Engineer: The target is the bacterial ribonuclease VapC: MRSESVDSYLAMVDSNIFVYAHDLQASEKREIAKRLIRTLSDEGRLVITVQIVHEFCAVMMRKQRQGLAQFDSIRELAEEMMATAQVLPLTPAITRRALHGVERYQLAFWDALIWAAAREYGIPTLYSEDFHAGATLEGVDIVNPFAPSGV

The starting nanobody, numbered sequentially along its chain, is: QVQLVESGGGSVQAGGSLRLSCAASGRTSNIVNMAWFRQAPGKERENVAVIILAGSITYYAESVKGRFTISRDNAKNTVYLQMNSLKPEDTAVYYCAATALDDDDDDESDLKYYWGQGTQVTVSS

Here is the predicted structure of the unmutated complex.
Amino acid sequence: MRSESVDSYLAMVDSNIFVYAHDLQASEKREIAKRLIRTLSDEGRLVITVQIVHEFCAVMMRKQRQGLAQFDSIRELAEEMMATAQVLPLTPAITRRALHGVERYQLAFWDALIWAAAREYGIPTLYSEDFHAGATLEGVDIVNPFAPSGV
Amino acid sequence: QVQLVESGGGSVQAGGSLRLSCAASGRTSNIVNMAWFRQAPGKERENVAVIILAGSITYYAESVKGRFTISRDNAKNTVYLQMNSLKPEDTAVYYCAATALDDDDDDESDLKYYWGQGTQVTVSS
């Protein structure tokens, strides 16, 4: 159980949440994602890595190849993302921790990199839809912002 | 274990400045970030500013951006909060915090959180 004192600390936000924030067809998830990003940014808690930006761009370029997005819009959204949050670099120590995460926790490699970055920078919360939400891995709480909380 | 000692709090009129200091001692080599939080009467504790020590990357709450600056002195294991253009809304107890990697127990690798005792800042109109 995580102490209440860390609930207002830095939080890392996975790329799919940024994708939902701009997805006109996902109205409920879009509003949840937008509110989360705005709240964290206003509180000075919003963290991303360069990988999270790269993954956002890759998803959006797939949509662009399908005729569902414009390249100039993708450029503008990526610039906004990098301006809204401070972007953390990846390091060899993060890669080593990610490989440990793959081996010990059976994480997919790209998820393991995001988790490892949070761990190595001391970021207690990672918002992601794709992990086993509710898990705490080496001090990092993985939280699905779209999961229904108890009524 | 890490000990954090804040100093520099006090009373000032609106528009004034204060500089808070937080000295870290003990096992400081595993600290990866340090932060200032504040708690006003009747409010929840909130983040004010964070510094990630590698690369000195900083984060600020929107309410303080442009007025407050977090910085550090590597030689002294000390983090500062320069507070300019103070407003009555900045009145709070300010806490220094540090996050360290737990590298002593491989079975339960974890993050360790350390807090100072807090220092009062009072801004009068």
């Amino acid at each position: 159980m995580r102490s209440e004192s860390v609930d207002s600390y830095l939080a890392m936000v996975d790329s799919n949440i940024f994708v939902y924030a701009h997805d006109l067809q996902a109205s409920e998830k879009r509003e949840i994602a937008k509110r989360l990003i705005r709240t964290l940014s206003d509180e000075g808690r919003l963290v991303i890595t360069v990988q999270i930006v790269h993954e956002f761009c890759a998803v959006m370029m797939r949509k662009q190849r399908q005729g569902l997005a414009q390249f100039d819009s993708i450029r503008e959204l990526a610039e906004e993302m990098m301006a809204t949050a401070q972007v953390l670099p990846l390091t060899p120590a993060i890669t080593r921790r990610a490989l440990h995460g793959v081996e010990r926790y059976q994480l997919a490699f790209w998820d393991a990199l995001i988790w490892a970055a949070a761990r190595e920078y001391g970021i207690p919360t990672l918002y992601s839809e794709d992990f086993h939400a509710g898990a705490t891995l080496e001090g990092v709480d993985i939280v699905n912002p779209f999961a229904p909380s108890g009524v | 274990q890490v000990q954090l000692v804040e100093s520099g709090g006090g009373s000032v009129q609106a528009g004034g400045s204060l500089r808070l200091s937080c000295a870290a001692s003990g096992r400081t080599s595993n600290i990866v970030n340090m932060a200032w939080f504040r708690q006003a009467p009747g409010k929840e504790r909130e983040n004010v500013a964070v510094i990630i020590l590698a690369g000195s990357i900083t984060y600020y709450a929107e309410s303080v951006k442009g007025r407050f600056t977090i910085s550090r002195d590597n030689a002294k294991n000390t983090v500062y909060l320069q507070m300019n253009s103070l407003k009555p809304e900045d009145t709070a107890v300010y806490y220094c915090a540090a996050t360290a990697l737990d590298d002593d127990d491989d079975d339960e690798s974890d993050l360790k959180y350390y807090w100072g005792q807090g220092t009062q800042v009072t801004v009068s109109s």

Analyst: Every structure and every effect on binding here is computed, not measured.

Engineer: The first candidate changes the binder's Ile57 to Gly, Asp107 to Phe and Asp110 to His. Ile57 rests on the target's Gln86 and Leu88, Asp107 grazes its Arg104, and Asp110 hydrogen-bonds to its Gly139 backbone. Do you estimate that binding improves, suffers or holds?

Analyst: It likely suffers badly, so the starting design stays. The pose shifts, and although Phe107 meets the target's Arg97 and His100, Gly57 has no lasting contact and His110 loses the hydrogen bond. Stripping the side chain that covers Leu88 may be costly, but no substitution is isolated.

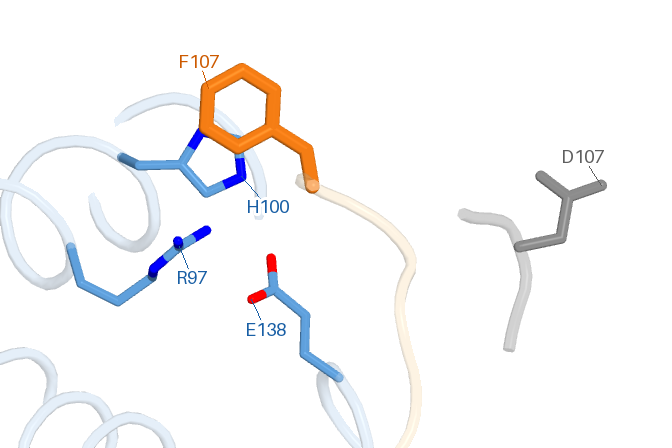
Asp107 to Phe near the target's Arg97, His100 and Glu138, with the old side chain gray, the new one orange and target residues blue. Each close-up shows one of several predicted models, with close polar atoms joined by dashes; some don't hold up in repeat predictions, and the text doesn't count them.

Engineer: The binder's Ala35 touches the target's Tyr9, and Ser109 its Glu138. True or false: Ala35 to Ile with Ser109 to Lys would boost affinity.

Analyst: False; predicted affinity drops sharply. Ile35 still meets Tyr9, while Lys109 leaves Glu138 and its backbone bonds to the target's Arg119. The binder's Ile52 loses the target's Leu10. Crowding at Tyr9 or a positive charge near Arg119 could be responsible.

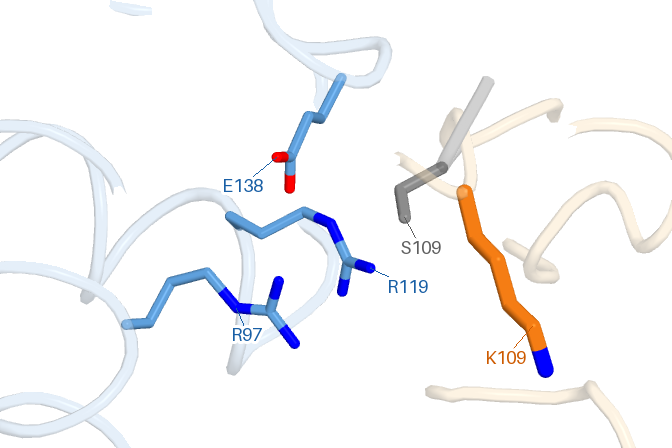
Ser109 to Lys, with the target's Arg97, Arg119 and Glu138.

Engineer: The binder's Gly55 has no stable contact, while Leu111 lies against the target's Arg119, Gly122, Pro124 and Gly139. Does Gly55 to Leu with Leu111 to Ile make a better binder?

Analyst: Yes, by prediction, and this becomes the best design so far. Leu55 reaches the target's Pro89 and Tyr121, while Ile111 keeps only Gly122 and Gly139. Covering those two rings with a nonpolar side chain plausibly helps, though the pair shares the credit.

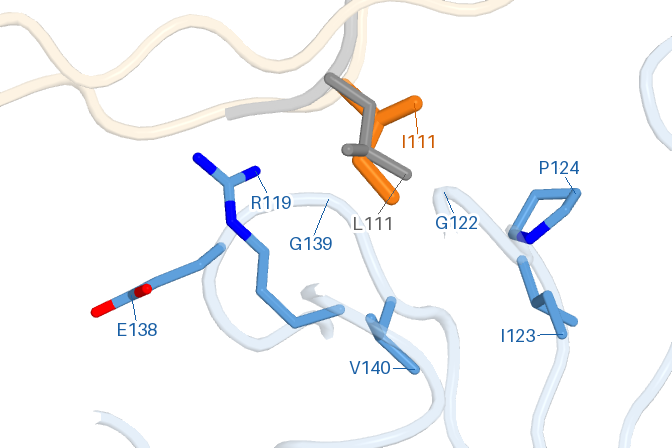
Leu111 to Ile, with the target's Arg119, Gly122, Pro124 and Gly139 among the residues drawn.

Engineer: The binder's Asp106, in CDR3, makes no consistent contact. Is Asp106 to Gly beneficial, detrimental or neutral?

Analyst: Neutral in the model, so Asp106 stays. Glycine doesn't engage the target either, and in this pose there seems little to lose.

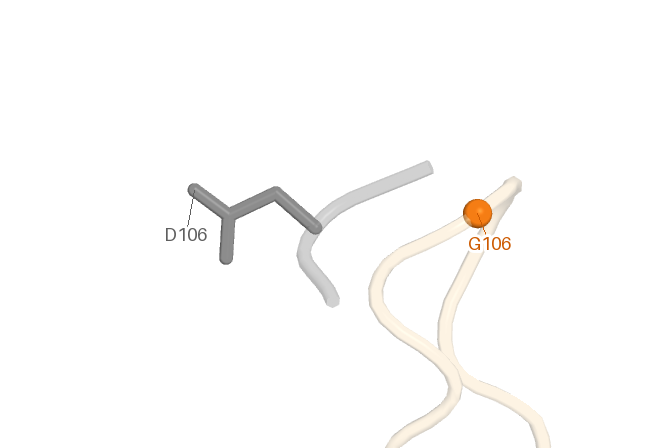
Asp106 to Gly, with no target residue close enough to draw.

Engineer: Take Val50 to Glu with Asp106 to Arg. The binder's Val50 sits on the target's Leu10, and Asp106 is still free. Does this variant gain or lose affinity?

Analyst: It is predicted to lose a great deal and is dropped. The binder can't be placed reliably, so there are no new contacts to read. I suspect Glu50, since burying a charge against leucine is costly, but Arg106 may contribute.

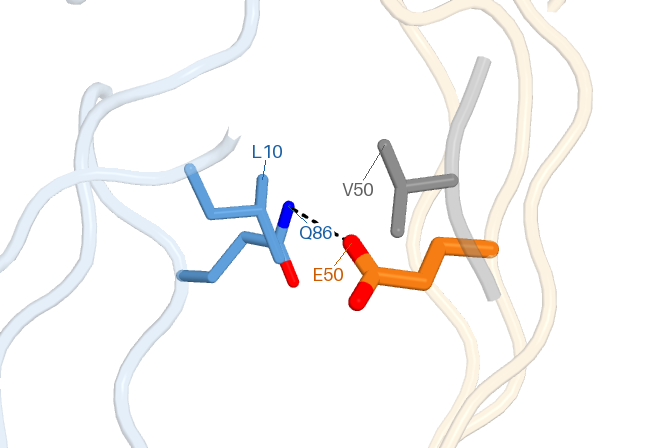
Val50 to Glu, with the target's Leu10 and Gln86.

Engineer: The binder's Thr99 now only brushes the target's Tyr9 and Gly122. What is your estimate for Thr99 to Val?

Analyst: It likely improves binding and is carried forward. Val99 settles against both residues, and the binder's Ile111 picks up the target's Arg119. Valine has threonine's shape with a methyl replacing the hydroxyl, which suggests this spot prefers a nonpolar surface.

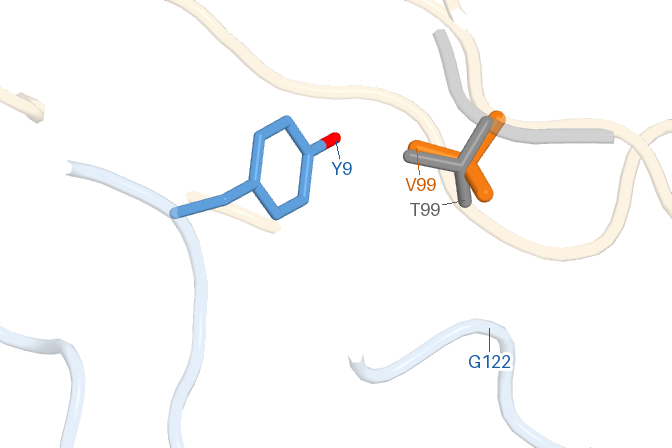
Thr99 to Val, with the target's Tyr9 and Gly122.

Engineer: The binder's Leu101 contacts the target's Arg119 and Glu120, and Ser109 its Glu138. True or false: Leu101 to Ile with Ser109 to Val raises affinity.

Analyst: False; computed affinity falls steeply, and neither is kept. Both retain their neighbors, and Val109 adds Arg119. However, the binder's Asp102 loses a backbone bond to Arg119, and Asp103 a salt bridge to the target's Arg97. Side chains that branch close to the backbone may constrain CDR3 awkwardly.

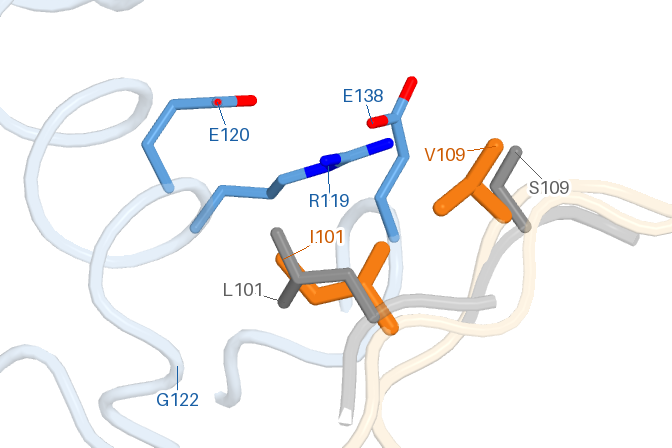
Leu101 to Ile and Ser109 to Val, with the target's Arg119, Glu120, Gly122 and Glu138.

Engineer: Consider Ala54 to Lys, Ile111 to Leu and Tyr113 to Val. The binder's Ala54 has no regular partner, Ile111 touches the target's Arg119, Gly122 and Gly139, and Tyr113 its Val6 and Pro124. Is that a better binder?

Analyst: Yes, it is expected to be, and it becomes the best design so far. The pose shifts. Leu111 keeps those contacts and adds a backbone-to-backbone bond with the target's Glu138, Val113 trades Val6 for the target's Tyr9, and Lys54 stays unengaged. The smaller residue at 113 may let the loop seat differently, though the three effects can't be separated.

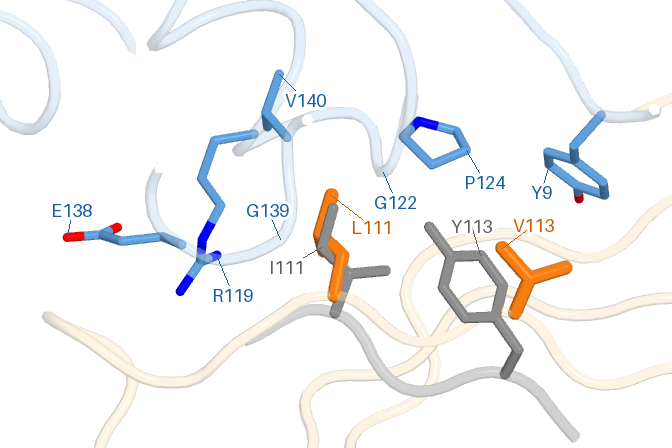
Ile111 to Leu and Tyr113 to Val, with target residues including Tyr9, Arg119, Pro124 and Glu138.

Engineer: The binder's Asn33 hydrogen-bonds to the target's Tyr9 and the backbones of its Tyr121 and Gly122. The binder's Tyr59 leans on the target's Gln86. How would you label Asn33 to Tyr with Tyr59 to Leu?

Analyst: Detrimental, as modelled, so both are set aside. The pose moves, with Tyr33 bonding to the target's Leu10 backbone and Leu59 touching its Leu10, Gly44 and Gln86. Asparagine's compact amide both donates and accepts hydrogen bonds, and losing that network probably outweighs the new contacts.

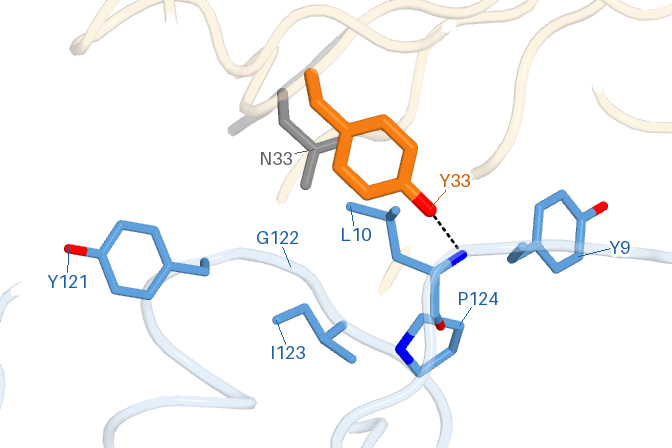
Asn33 to Tyr, with target residues including Tyr9, Leu10, Tyr121 and Gly122.

Engineer: In the best design so far, the binder's Asp106 has backbone bonds and salt bridges to the target's Arg97 and Arg119, and lies near its Glu120. Does Asp106 to Glu gain or lose affinity?

Analyst: Neither; predicted affinity is about unchanged, and Asp106 remains. Glu106 keeps the backbone bonds but sheds both the salt bridges and the like-charge approach to Glu120. Those changes may cancel, or the backbone may matter most.

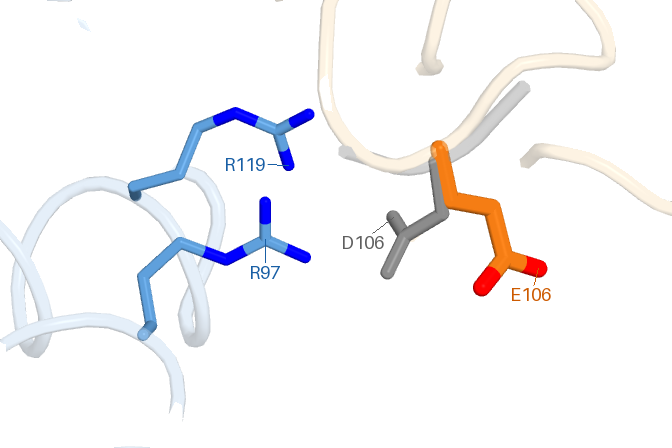
Asp106 to Glu, with the target's Arg97 and Arg119.

Engineer: The binder's Glu108 forms a salt bridge with the target's Arg104. Estimate the effect of Glu108 to Asp.

Analyst: It likely maintains binding and isn't adopted. Asp108 keeps the bridge and bonds to the target's His100, but approaches its negative Glu138, while the binder's Asp106 and Asp107 each lose a backbone bond. Gains and losses seem to balance.

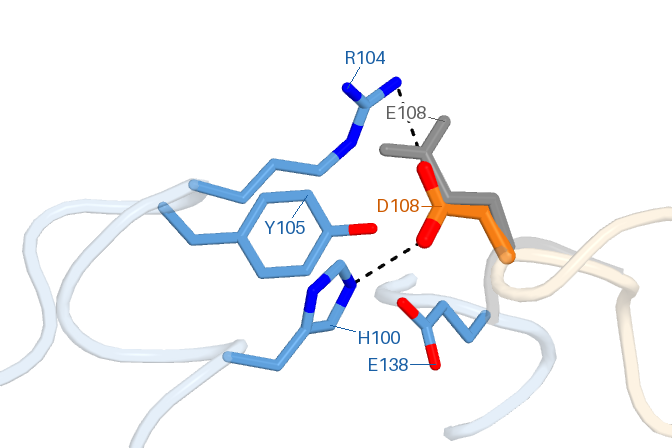
Glu108 to Asp, with the target's His100, Arg104, Tyr105 and Glu138.

Engineer: The binder's Ile57 covers the target's Leu88 and Pro89, while Asp110 touches its Glu138 and Gly139 and bonds to the latter's backbone. True or false: Ile57 to Leu with Asp110 to Lys strengthens binding.

Analyst: False; expected affinity stays level, so nothing changes. Leu57 keeps only Pro89, and Lys110 only Glu138. The binder's Tyr59 takes over Leu88 and bonds to the target's Val87 backbone, which may compensate.

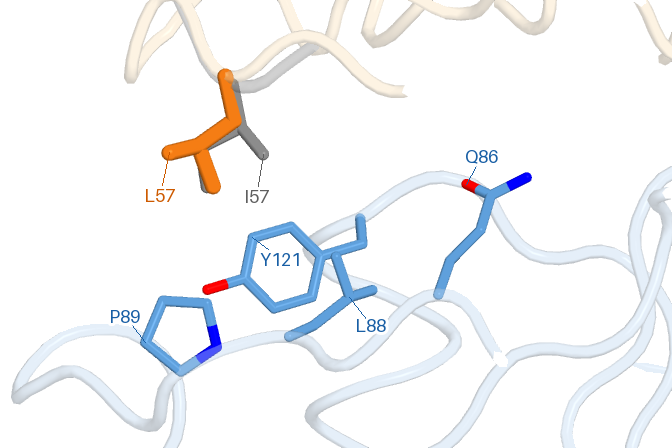
Ile57 to Leu, with the target's Gln86, Leu88, Pro89 and Tyr121.

Engineer: The binder's Ile52 nestles against the target's Leu88 and Tyr121, Tyr59 meets its Gln86, and Asp107 makes backbone bonds to its Arg97 and His100. Do Ile52 to Pro, Tyr59 to Trp and Asp107 to Ser make a better binder?

Analyst: No, the prediction is a worse one, which is discarded. Pro52 loses touch with the target, Trp59 spreads onto Leu88 and Tyr121, and Ser107 keeps only Arg97. The tryptophan may not make up for the missing isoleucine, and proline could also distort CDR2.

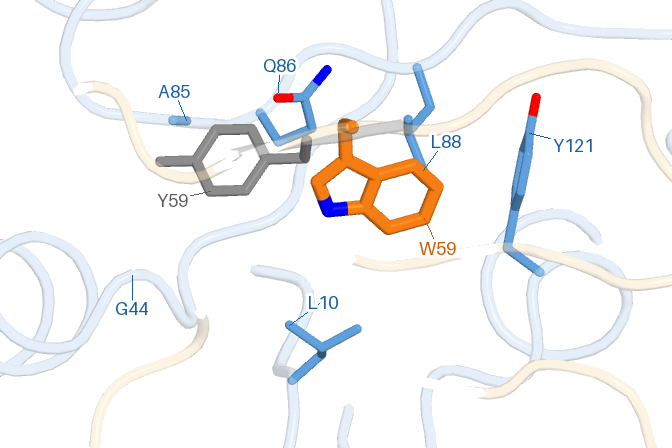
Tyr59 to Trp, with target residues including Gln86, Leu88 and Tyr121.

Engineer: The binder's Ala97 touches the target's Tyr9, Leu101 skims its Arg119, and Asp106 pairs with its Arg97 and Arg119. Choose a label for Ala97 to Phe, Leu101 to Gln and Asp106 to Tyr.

Analyst: Strongly detrimental by prediction, so none is kept. The pose shifts, with Phe97 still on Tyr9, Gln101 still marginal and Tyr106 holding only Arg97. Glu106 lost the salt bridges without apparent cost, so crowding at Tyr9 or a reshaped CDR3 seems a likelier cause.

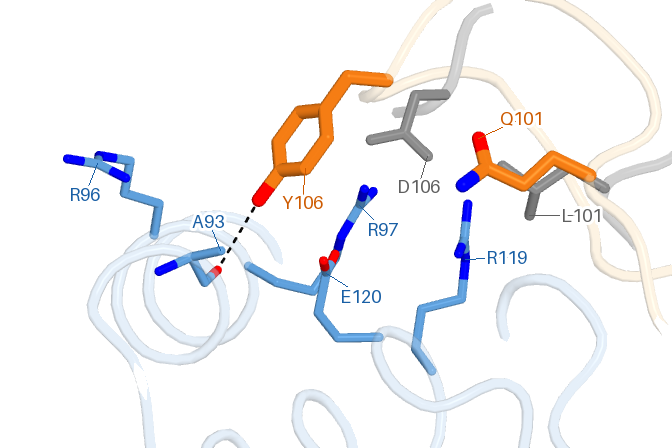
Asp106 to Tyr and Leu101 to Gln, with target residues including Arg97, Arg119 and Glu120.

Engineer: The binder's Val99 sits against the target's Tyr9 and Gly122, and Asp110 against its Glu138 and Gly139. Does Val99 to Ile with Asp110 to His gain or lose affinity?

Analyst: Neither, as computed, and the best design so far stands. Ile99 also reaches the target's Pro124, while His110 gives up Gly139. Position 99 apparently has room for another carbon, and the Gly139 bond again looks dispensable.

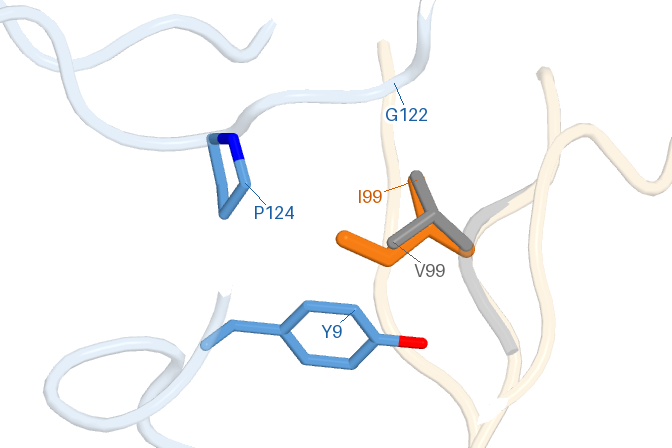
Val99 to Ile, with the target's Tyr9, Gly122 and Pro124.

Engineer: The binder's Met34 is only just in contact with the target's Tyr9. What do you estimate for Met34 to Val?

Analyst: It likely leaves binding about the same, so Met34 stays. Val34 is equally peripheral, probably because this position usually faces the nanobody's core.

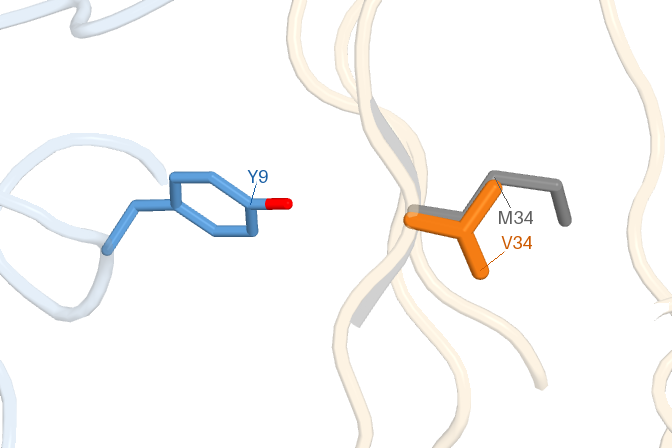
Met34 to Val, with the target's Tyr9.

Engineer: Which design is best overall?

Analyst: The one carrying Ala54 to Lys, Gly55 to Leu, Thr99 to Val and Tyr113 to Val, with Leu111 restored. It is predicted to bind far better than the start, with a confidently modelled interface, although Leu55 no longer makes a steady contact. Its sequence is: QVQLVESGGGSVQAGGSLRLSCAASGRTSNIVNMAWFRQAPGKERENVAVIILKLSITYYAESVKGRFTISRDNAKNTVYLQMNSLKPEDTAVYYCAAVALDDDDDDESDLKVYWGQGTQVTVSS

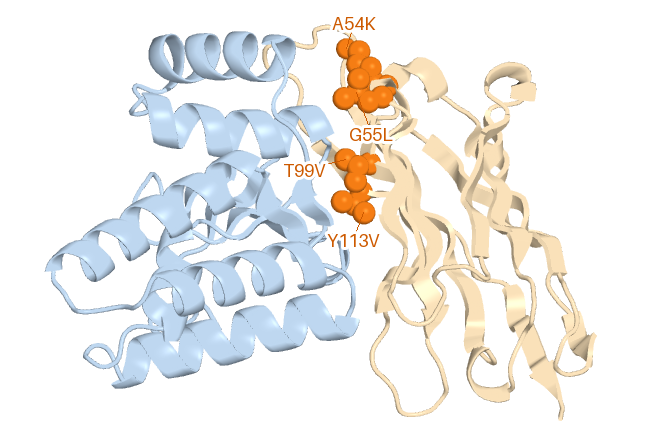
The whole final complex, with the target pale blue, the binder pale orange and side chains that differ from the start as orange spheres.

Engineer: What does this target want from a binder?

Analyst: The predictions favor compact nonpolar side chains around the target's Tyr9, Gly122 and Pro124: the binder's Ala35, Ala97, Val99, Leu111 and Val113. The evidence is clearest at 99, where valine alone improves on threonine. They also favor aliphatic residues at binder positions 50, 52 and 57 over the target's Leu10, Leu88, Pro89 and Tyr121, and Asn33 for its hydrogen bonds. The acidic stretch of CDR3 faces the target's Arg97, Arg104 and Arg119, with either acid acceptable at 106 or 108, while 110 appears tolerant.

They argue against bulk at binder positions 33, 35 and 97, charge at 50, proline at 52, glycine at 57 and replacing Tyr59, Leu101 or Ser109. Each of those warnings comes from combined substitutions, so each remains an inference.